Target: DUF2642 domain-containing protein

Target sequence: MMSEEELDGYRQSGEKVRVVRDGIRENDVRGIVIAWDDEHVLIRRPNRNVAKLSRSYIIQPSKDPRIDPLESSQPLESDQE

Starting nanobody: EVQLVESGGGLVQPGGSLRLSCAASGFTFSSYDMGWFRQAPGQEREFVAWISGSNGRTYYSDSAKGRFTISRDNAKNTVYLQMNSLKPEDTGVYFCAKADSDSGGDGITGSWGQGTQVTVSS

Predicted structure:
């Protein structure tokens, strides 16, 4: 689970993040961290909608390579076919 | 049919207060997160406040913290936004929003009201 300091860093900078919810890329949520509590994070999406998501999801800079939760145990790219 | 009807907007001087209300119908109100957003002329709609349906927790934008309070009354199917210490930059149309669940069980805004105008003018 991401620390308070990391979340506050994203909020202050306005850096765009990717929230990876599962192994399906189309289910990612992208945007800017705007608020959180001990269980959830709020993301402002580019279309101005807001998503409340579990803090247990992977939250990473959008510019970084996607961390696939299923691939953490299977490092080969061929597993994505 | 989901309906969200905002009221309580108006003209107020800087430092003043307003209380916005959002009457909700057409869904099981207590089961859904609700929020307030605002849009100033020429600007994109921005997040103001959010309140959870399940545990009542509240979330605020940096501009709202310490000045605004979101609350809900499940018996009246109503969401409120108490706005204190109003500033000219708070001027805009304030929208009530209902979150929907998505495929992950998370909450994403899906329905909007028509909005109520708040004008803070010196």
């Amino acid at each position: 689970m991401m620390s308070e300091e990391e979340l506050d860093g994203y909020r202050q900078s306005g850096e765009k993040v990717r929230v990876v919810r599962d192994g399906i890329r189309e289910n990612d949520v992208r945007g800017i961290v705007i608020a959180w509590d001990d269980e959830h994070v709020l993301i402002r999406r580019p279309n101005r909608n807001v998503a409340k998501l579990s803090r247990s999801y992977i939250i990473q800079p959008s510019k970084d390579p996607r961390i696939d939760p299923l691939e953490s145990s299977q490092p080969l790219e061929s597993d994505q076919e | 049919e989901v309906q969200l009807v905002e009221s309580g907007g108006g003209l107020v001087q800087p430092g003043g207060s307003l209380r916005l209300s959002c009457a909700a119908s057409g869904f099981t109100f207590s089961s859904y997160d609700m929020g307030w957003f605002r849009q100033a002329p020429g600007q994109e709609r921005e997040f103001v406040a959010w309140i959870s349906g399940s545990n009542g927790r509240t979330y605020y934008s940096d501009s709202a913290k310490g000045r605004f309070t979101i609350s809900r009354d499940n018996a009246k199917n109503t969401v409120y936004l108490q706005m204190n210490s109003l500033k000219p930059e708070d001027t805009g149309v304030y929208f009530c929003a209902k979150a929907d669940s998505d495929s992950g069980g998370d909450g994403i805004t899906g329905s909007w009201g028509q909005g109520t105008q708040v004008t803070v003018s010196s």

All structures were predicted, and each binding outcome was computed from the modelled interface rather than measured.

## Step 1: T109S

T109S, in the binder's CDR3, underperformed the starting design in silico, so the start remained the baseline. T109 had hydrogen-bonded to target N49 and V50, partly through backbone atoms, whereas the variant could not be placed reliably. Serine keeps the hydroxyl but lacks the methyl, which suggested that threonine's branched shape helped hold this segment against the target strand.

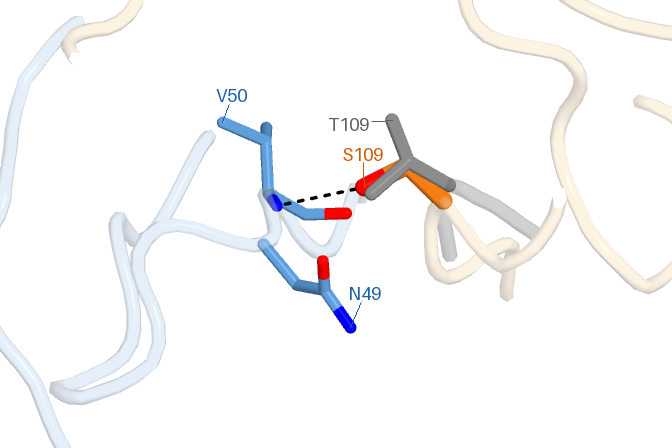
T109S beside target N49 and V50, with the old side chain gray, the new one orange and target residues blue. The close-ups each come from a single predicted structure, whose polar contacts are dashed; some don't hold up in repeat predictions, and the text doesn't count them.

## Step 2: D33Y+W50Y+D106I

Computed binding went down sharply with D33Y+W50Y+D106I, and the pose became uncertain. In the baseline, binder D33 (CDR1) and D106 (CDR3) formed salt bridges with target K52 and R21, respectively, while binder W50 (CDR2) lay against target L42, V50 and K52. Removing two acids that faced basic residues was a plausible cause, though no substitution was isolated.

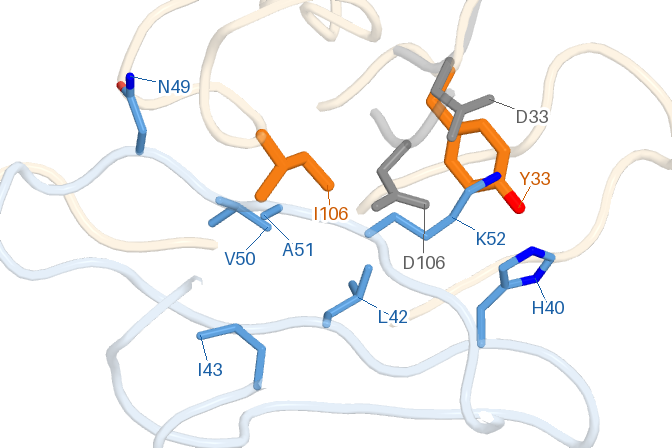
D106I and D33Y laid onto the baseline pose, with target H40, L42, V50 and K52 among the residues drawn.

## Step 3: N55M+Y59S+I108T

The calculation disfavored N55M+Y59S+I108T and gave no dependable complex. In CDR2, binder N55 had only grazed target E39, but binder Y59 had contacted target W36, D37, L42 and K52, with a hydrogen bond to D37. Binder I108 in CDR3 had rested on target A51. Serine cannot span the surface that tyrosine covers, which may have contributed to the loss.

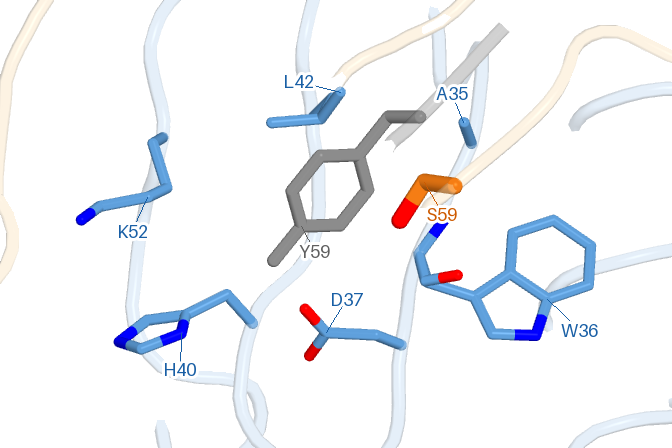
Y59S among target W36, D37, H40, L42 and K52.

## Step 4: D33K+Y59T+D102S

D33K+Y59T+D102S underperformed by a wide margin in silico. It put a positive charge where binder D33 had paired with target K52, removed the ring of binder Y59, and took away the acid with which CDR3 residue D102 had bridged to target R21. Repulsion and lost packing were both plausible, but there was no trustworthy pose in which to examine them.

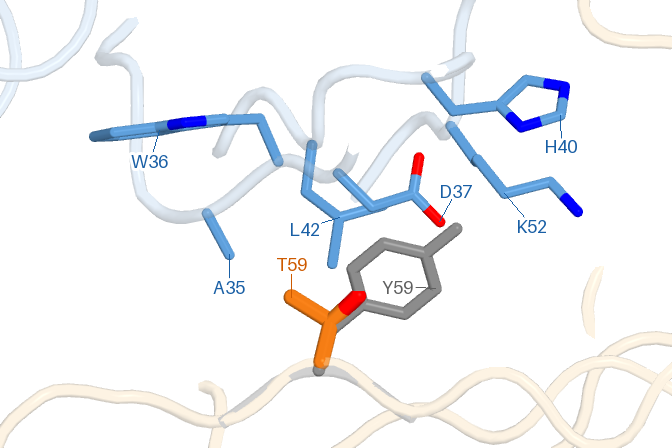
Y59T superimposed on the baseline pose, near target W36, D37, L42 and K52.

## Step 5: G104Y

With G104Y, computed binding went up greatly, and this variant became the baseline. The CDR3 glycine had made only glancing contact with target R21 and Y57. Tyrosine lay against target R21, D22 and N27 and hydrogen-bonded to the last two. Reaching this polar patch with a side chain apparently outweighed the loss of a backbone hydrogen bond between binder T109 and target N49.

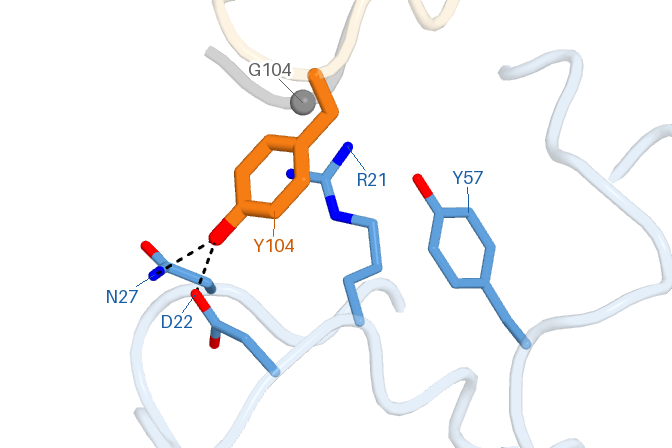
G104Y with target R21, D22, N27 and Y57.

## Step 6: D33E+R57Q+Y104N

D33E+R57Q+Y104N was strongly disfavored by the calculation. Binder E33 kept the salt bridge to target K52, and binder N104 kept the hydrogen bonds to target D22 and N27, although it no longer packed against D22. In CDR2, R57Q traded salt bridges with target D37 and D38 for a hydrogen bond to D37. That lost charge pairing may have mattered, as may the loss of a hydrogen bond from binder S52 to target K52.

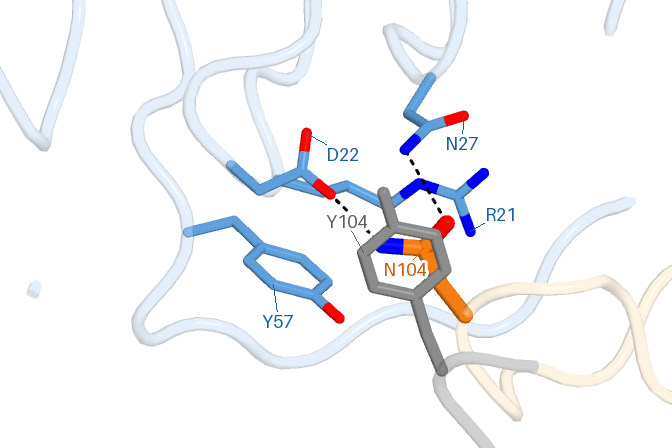
Y104N facing target R21, D22, N27 and Y57.

## Step 7: S52D+I108E+T109V

S52D+I108E+T109V left computed binding about level and was not carried forward. Binder D52 turned the hydrogen bond with target K52 into a salt bridge, and binder E108 bridged to target R45 and hydrogen-bonded to N49 while still touching A51. Binder V109 lacked the hydroxyl but made backbone hydrogen bonds with target N49 and V50. This fitted a role for branching at 109, although the new charge pairs could have masked a cost.

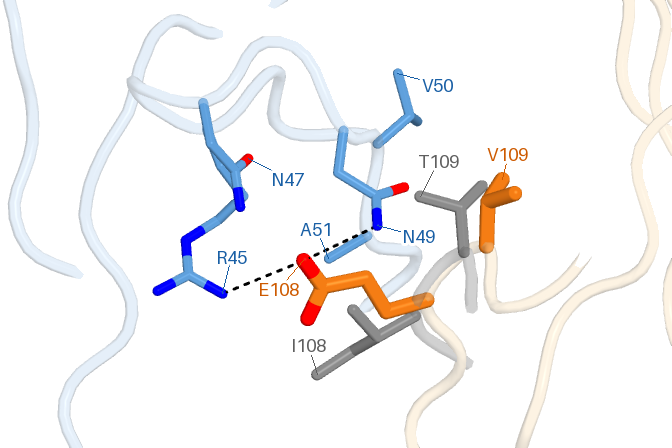
I108E and T109V alongside target R45, N49, V50 and A51.

## Step 8: D33P

D33P alone sent computed binding far down. It removed the binder carboxylate that had paired with target K52, and the model no longer settled on a clear arrangement. The result pointed to that salt bridge as important, with the caveat that proline also restricts the backbone and might have distorted CDR1.

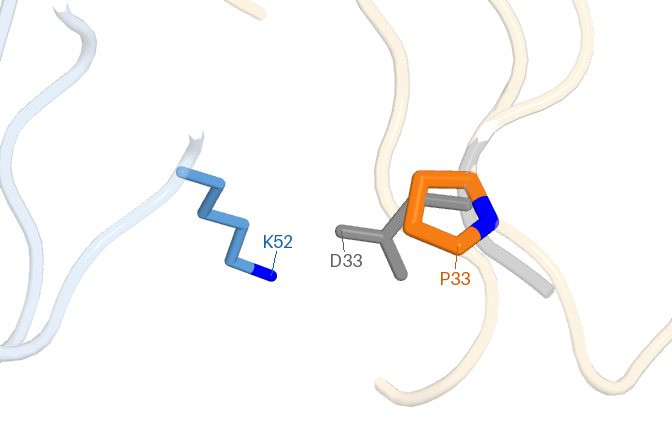
D33P next to target K52.

## Step 9: D106K

The calculation heavily disfavored D106K. Binder D106 had formed a salt bridge with target R21, sat against target L53 and Y57, and hydrogen-bonded to that tyrosine. The variant's placement was unreliable, but lysine would probably repel R21, and its charged amine cannot accept a hydrogen bond as aspartate does.

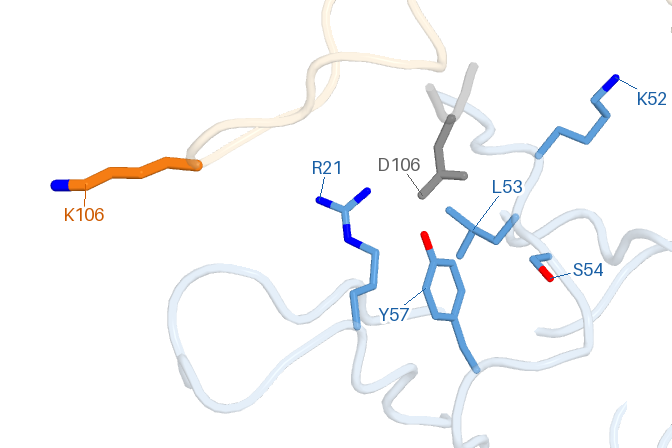
D106K overlaid on the baseline pose, near target R21, L53 and Y57.

## Step 10: D33W+Y104W+G107W

In silico, D33W+Y104W+G107W badly underperformed the baseline and yielded no convincing pose. Tryptophans replaced the acid paired with target K52, the tyrosine bonded to target D22 and N27, and the CDR3 glycine whose backbone bonded to that of K52. Losing binder D33 might have been enough, though crowding in CDR3 was also possible.

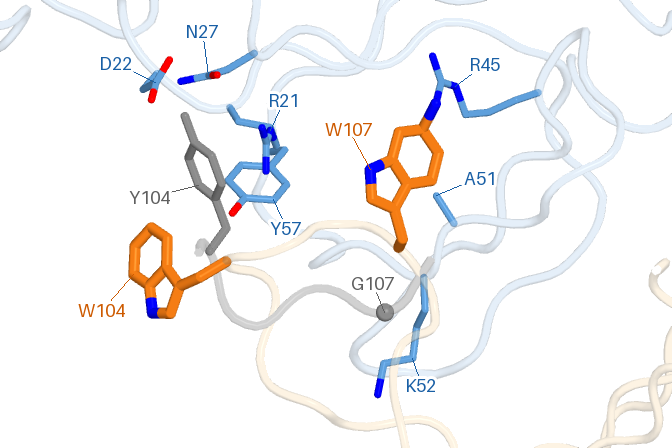
Y104W and G107W amid target R21, D22, N27, R45 and K52.

## Step 11: S52D+S54D+I108E

Computed binding was essentially unchanged by S52D+S54D+I108E, so the G104Y baseline stayed. Binder D52 and E108 again formed salt bridges with target K52 and R45, while binder position 54 made no lasting contact as either residue. With T109 retained this time, the result suggested that these extra charge pairs brought little net benefit, perhaps because charged groups give up favorable contacts with water on pairing.

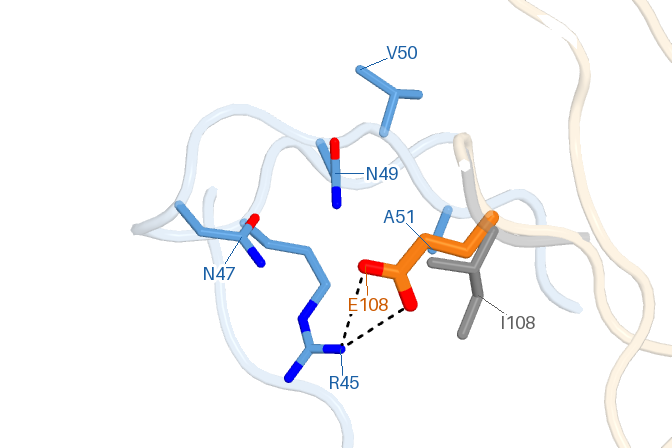
I108E near target R45, N49 and A51.

## Step 12: W50M+Y104S+G107Q

W50M+Y104S+G107Q outperformed the baseline in silico and replaced it. Binder M50 kept the nonpolar contact with target L42 and V50 but not tryptophan's contact with K52, against which binder D33 now packed. Binder S104 touched target R21 without the bonds to D22 and N27, and binder Q107 preserved the backbone bond to target K52. Binder T109 regained its backbone hydrogen bond to target N49 while losing packing there. The contacts did not clearly explain the gain, and no single substitution could be credited.

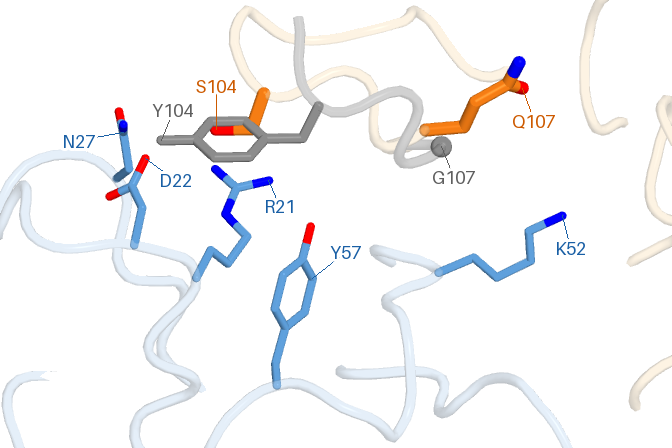
Y104S and G107Q with target R21, D22, N27, K52 and Y57.

## Step 13: S52Y

S52Y lowered computed binding steeply. The CDR2 serine had hydrogen-bonded to target K52. Tyrosine instead lay against target H40 and K52 and bonded to H40, while binder Y59 lost its packing with K52. The large ring probably disturbed the arrangement around that lysine, at a cost its new contacts did not repay.

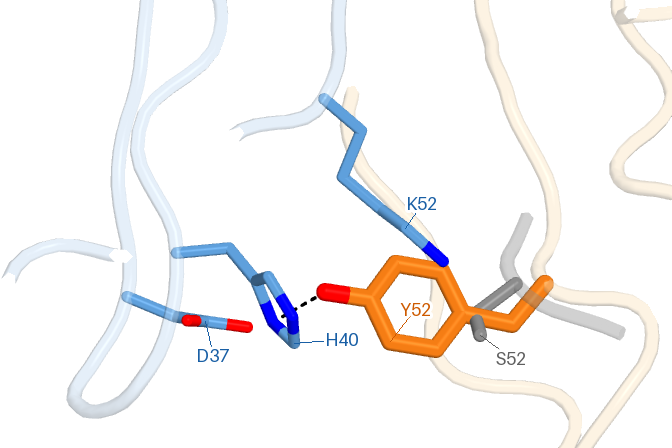
S52Y beside target D37, H40 and K52.

## Step 14: T109R

T109R was severely disfavored by the calculation, which left the binder's position unresolved. Binder T109 had made a backbone hydrogen bond to target N49 and engaged the backbone of target V50 through both main chain and side chain. A long, charged residue without threonine's branch near the backbone seemed poorly suited to such close pairing.

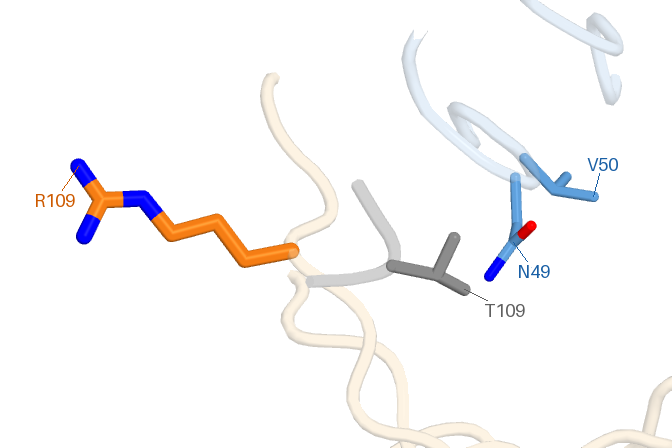
T109R at target N49 and V50.

## Step 15: R57Y+S104A+D106Q

R57Y+S104A+D106Q fell far short of the baseline in silico. The new binder tyrosine still touched target D37 but lacked the salt bridges to D37 and D38, and binder A104 scarcely reached target R21. Binder Q106 kept contact with target L53 while losing target R21 and Y57. Lost charge pairing on both CDR2 and CDR3 was the likeliest explanation, though the shares were unknown.

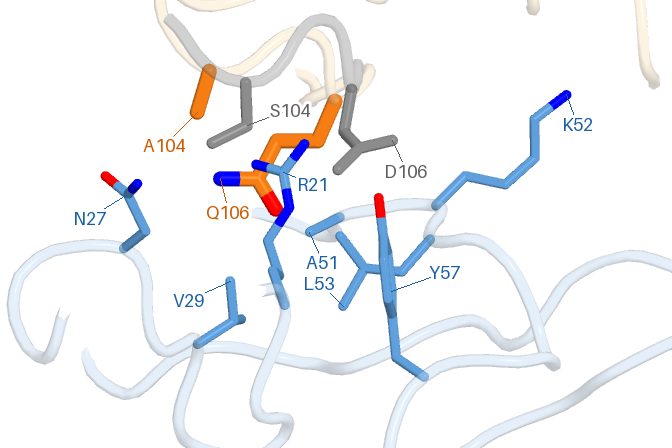
D106Q and S104A among target R21, N27, L53 and Y57.

## Step 16: S52L

Computed binding went down with S52L. Leucine replaced the hydrogen bond to target K52 with simple packing, and binder Y59 again lost its packing on K52, despite gaining a hydrogen bond to target H40. Together with the tyrosine and aspartate variants, this suggested that binder position 52 suited a small polar partner for the lysine.

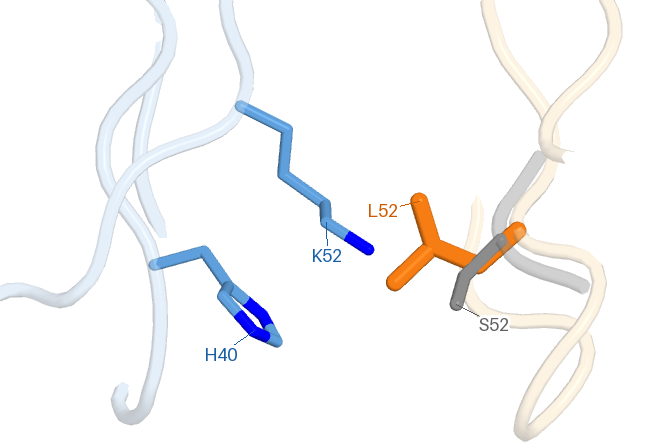
S52L next to target H40 and K52.

## Step 17: D33M+I108V+T109H

D33M+I108V+T109H underperformed greatly in silico, with no well-defined complex. Methionine could not replace the salt bridge from binder D33 to target K52, valine shortened the side chain resting on target A51, and histidine put a ring where threonine had bonded to target N49 and V50. Earlier single substitutions made positions 33 and 109 the main suspects.

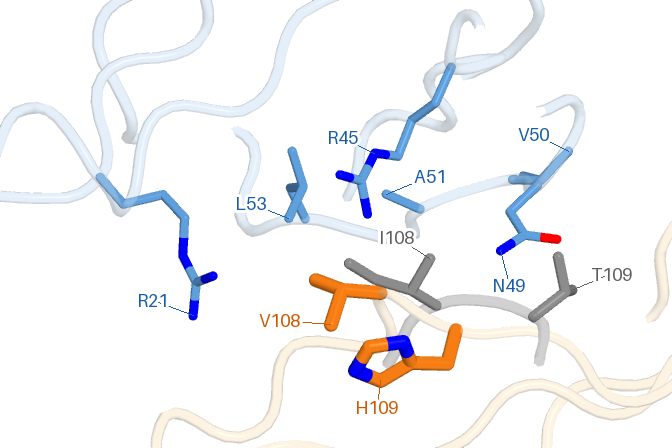
I108V and T109H with target R45, N49, V50 and A51.

## Step 18: Q107R

The calculation strongly disfavored Q107R. Both binder residues made the same backbone hydrogen bond with target K52, so the contacts did not account for the drop. Added positive charge near a basic part of the target was one possible reason.

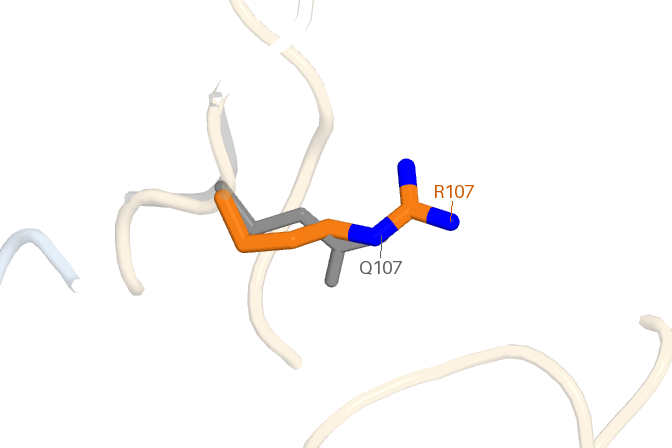
Q107R, with no target residue close enough to be drawn.

## The resulting design and what the predictions favored

The best design was the step 12 variant, whose computed binding was far above that of the start. It carried W50M+G104S+G107Q, with position 104 having passed through tyrosine.

Final sequence: EVQLVESGGGLVQPGGSLRLSCAASGFTFSSYDMGWFRQAPGQEREFVAMISGSNGRTYYSDSAKGRFTISRDNAKNTVYLQMNSLKPEDTGVYFCAKADSDSSGDQITGSWGQGTQVTVSS

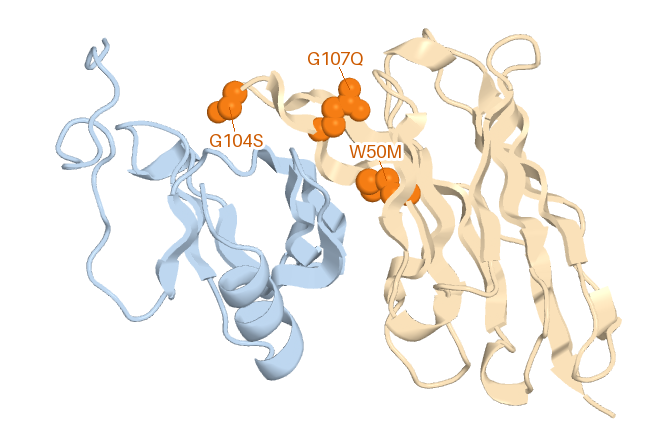
The whole final complex, with the target pale blue, the binder pale orange and side chains that differ from the start as orange spheres.

The predictions favored a binder with specific charge pairs: aspartate at 33 for target K52 and at 106 for target R21, both supported by single substitutions. Binder D102, also paired with R21, and binder R57, paired with target D37 and D38, appeared worth keeping, though they were changed only in combinations. The same held for binder Y59, whose ring spanned target W36, D37, L42 and K52.

Along the target strand from N49 to K52, the favored design used backbone hydrogen bonds from binder Q107 and T109, and a compact, branched side chain seemed to suit 109. Binder M50 and the untested framework residues F37 and F47 covered the nonpolar patch of target I34, L42 and V50. A small polar residue suited binder position 52. At 104, tyrosine was far better than glycine in silico, and serine, which also reached target R21, served in the final combination.

The calculation disfavored variants that replaced D33 or D106, put leucine or tyrosine at 52, or placed positive charge at 106, 107 or 109. Extra acids at 52, 54 and 108, tried together, brought no predicted gain.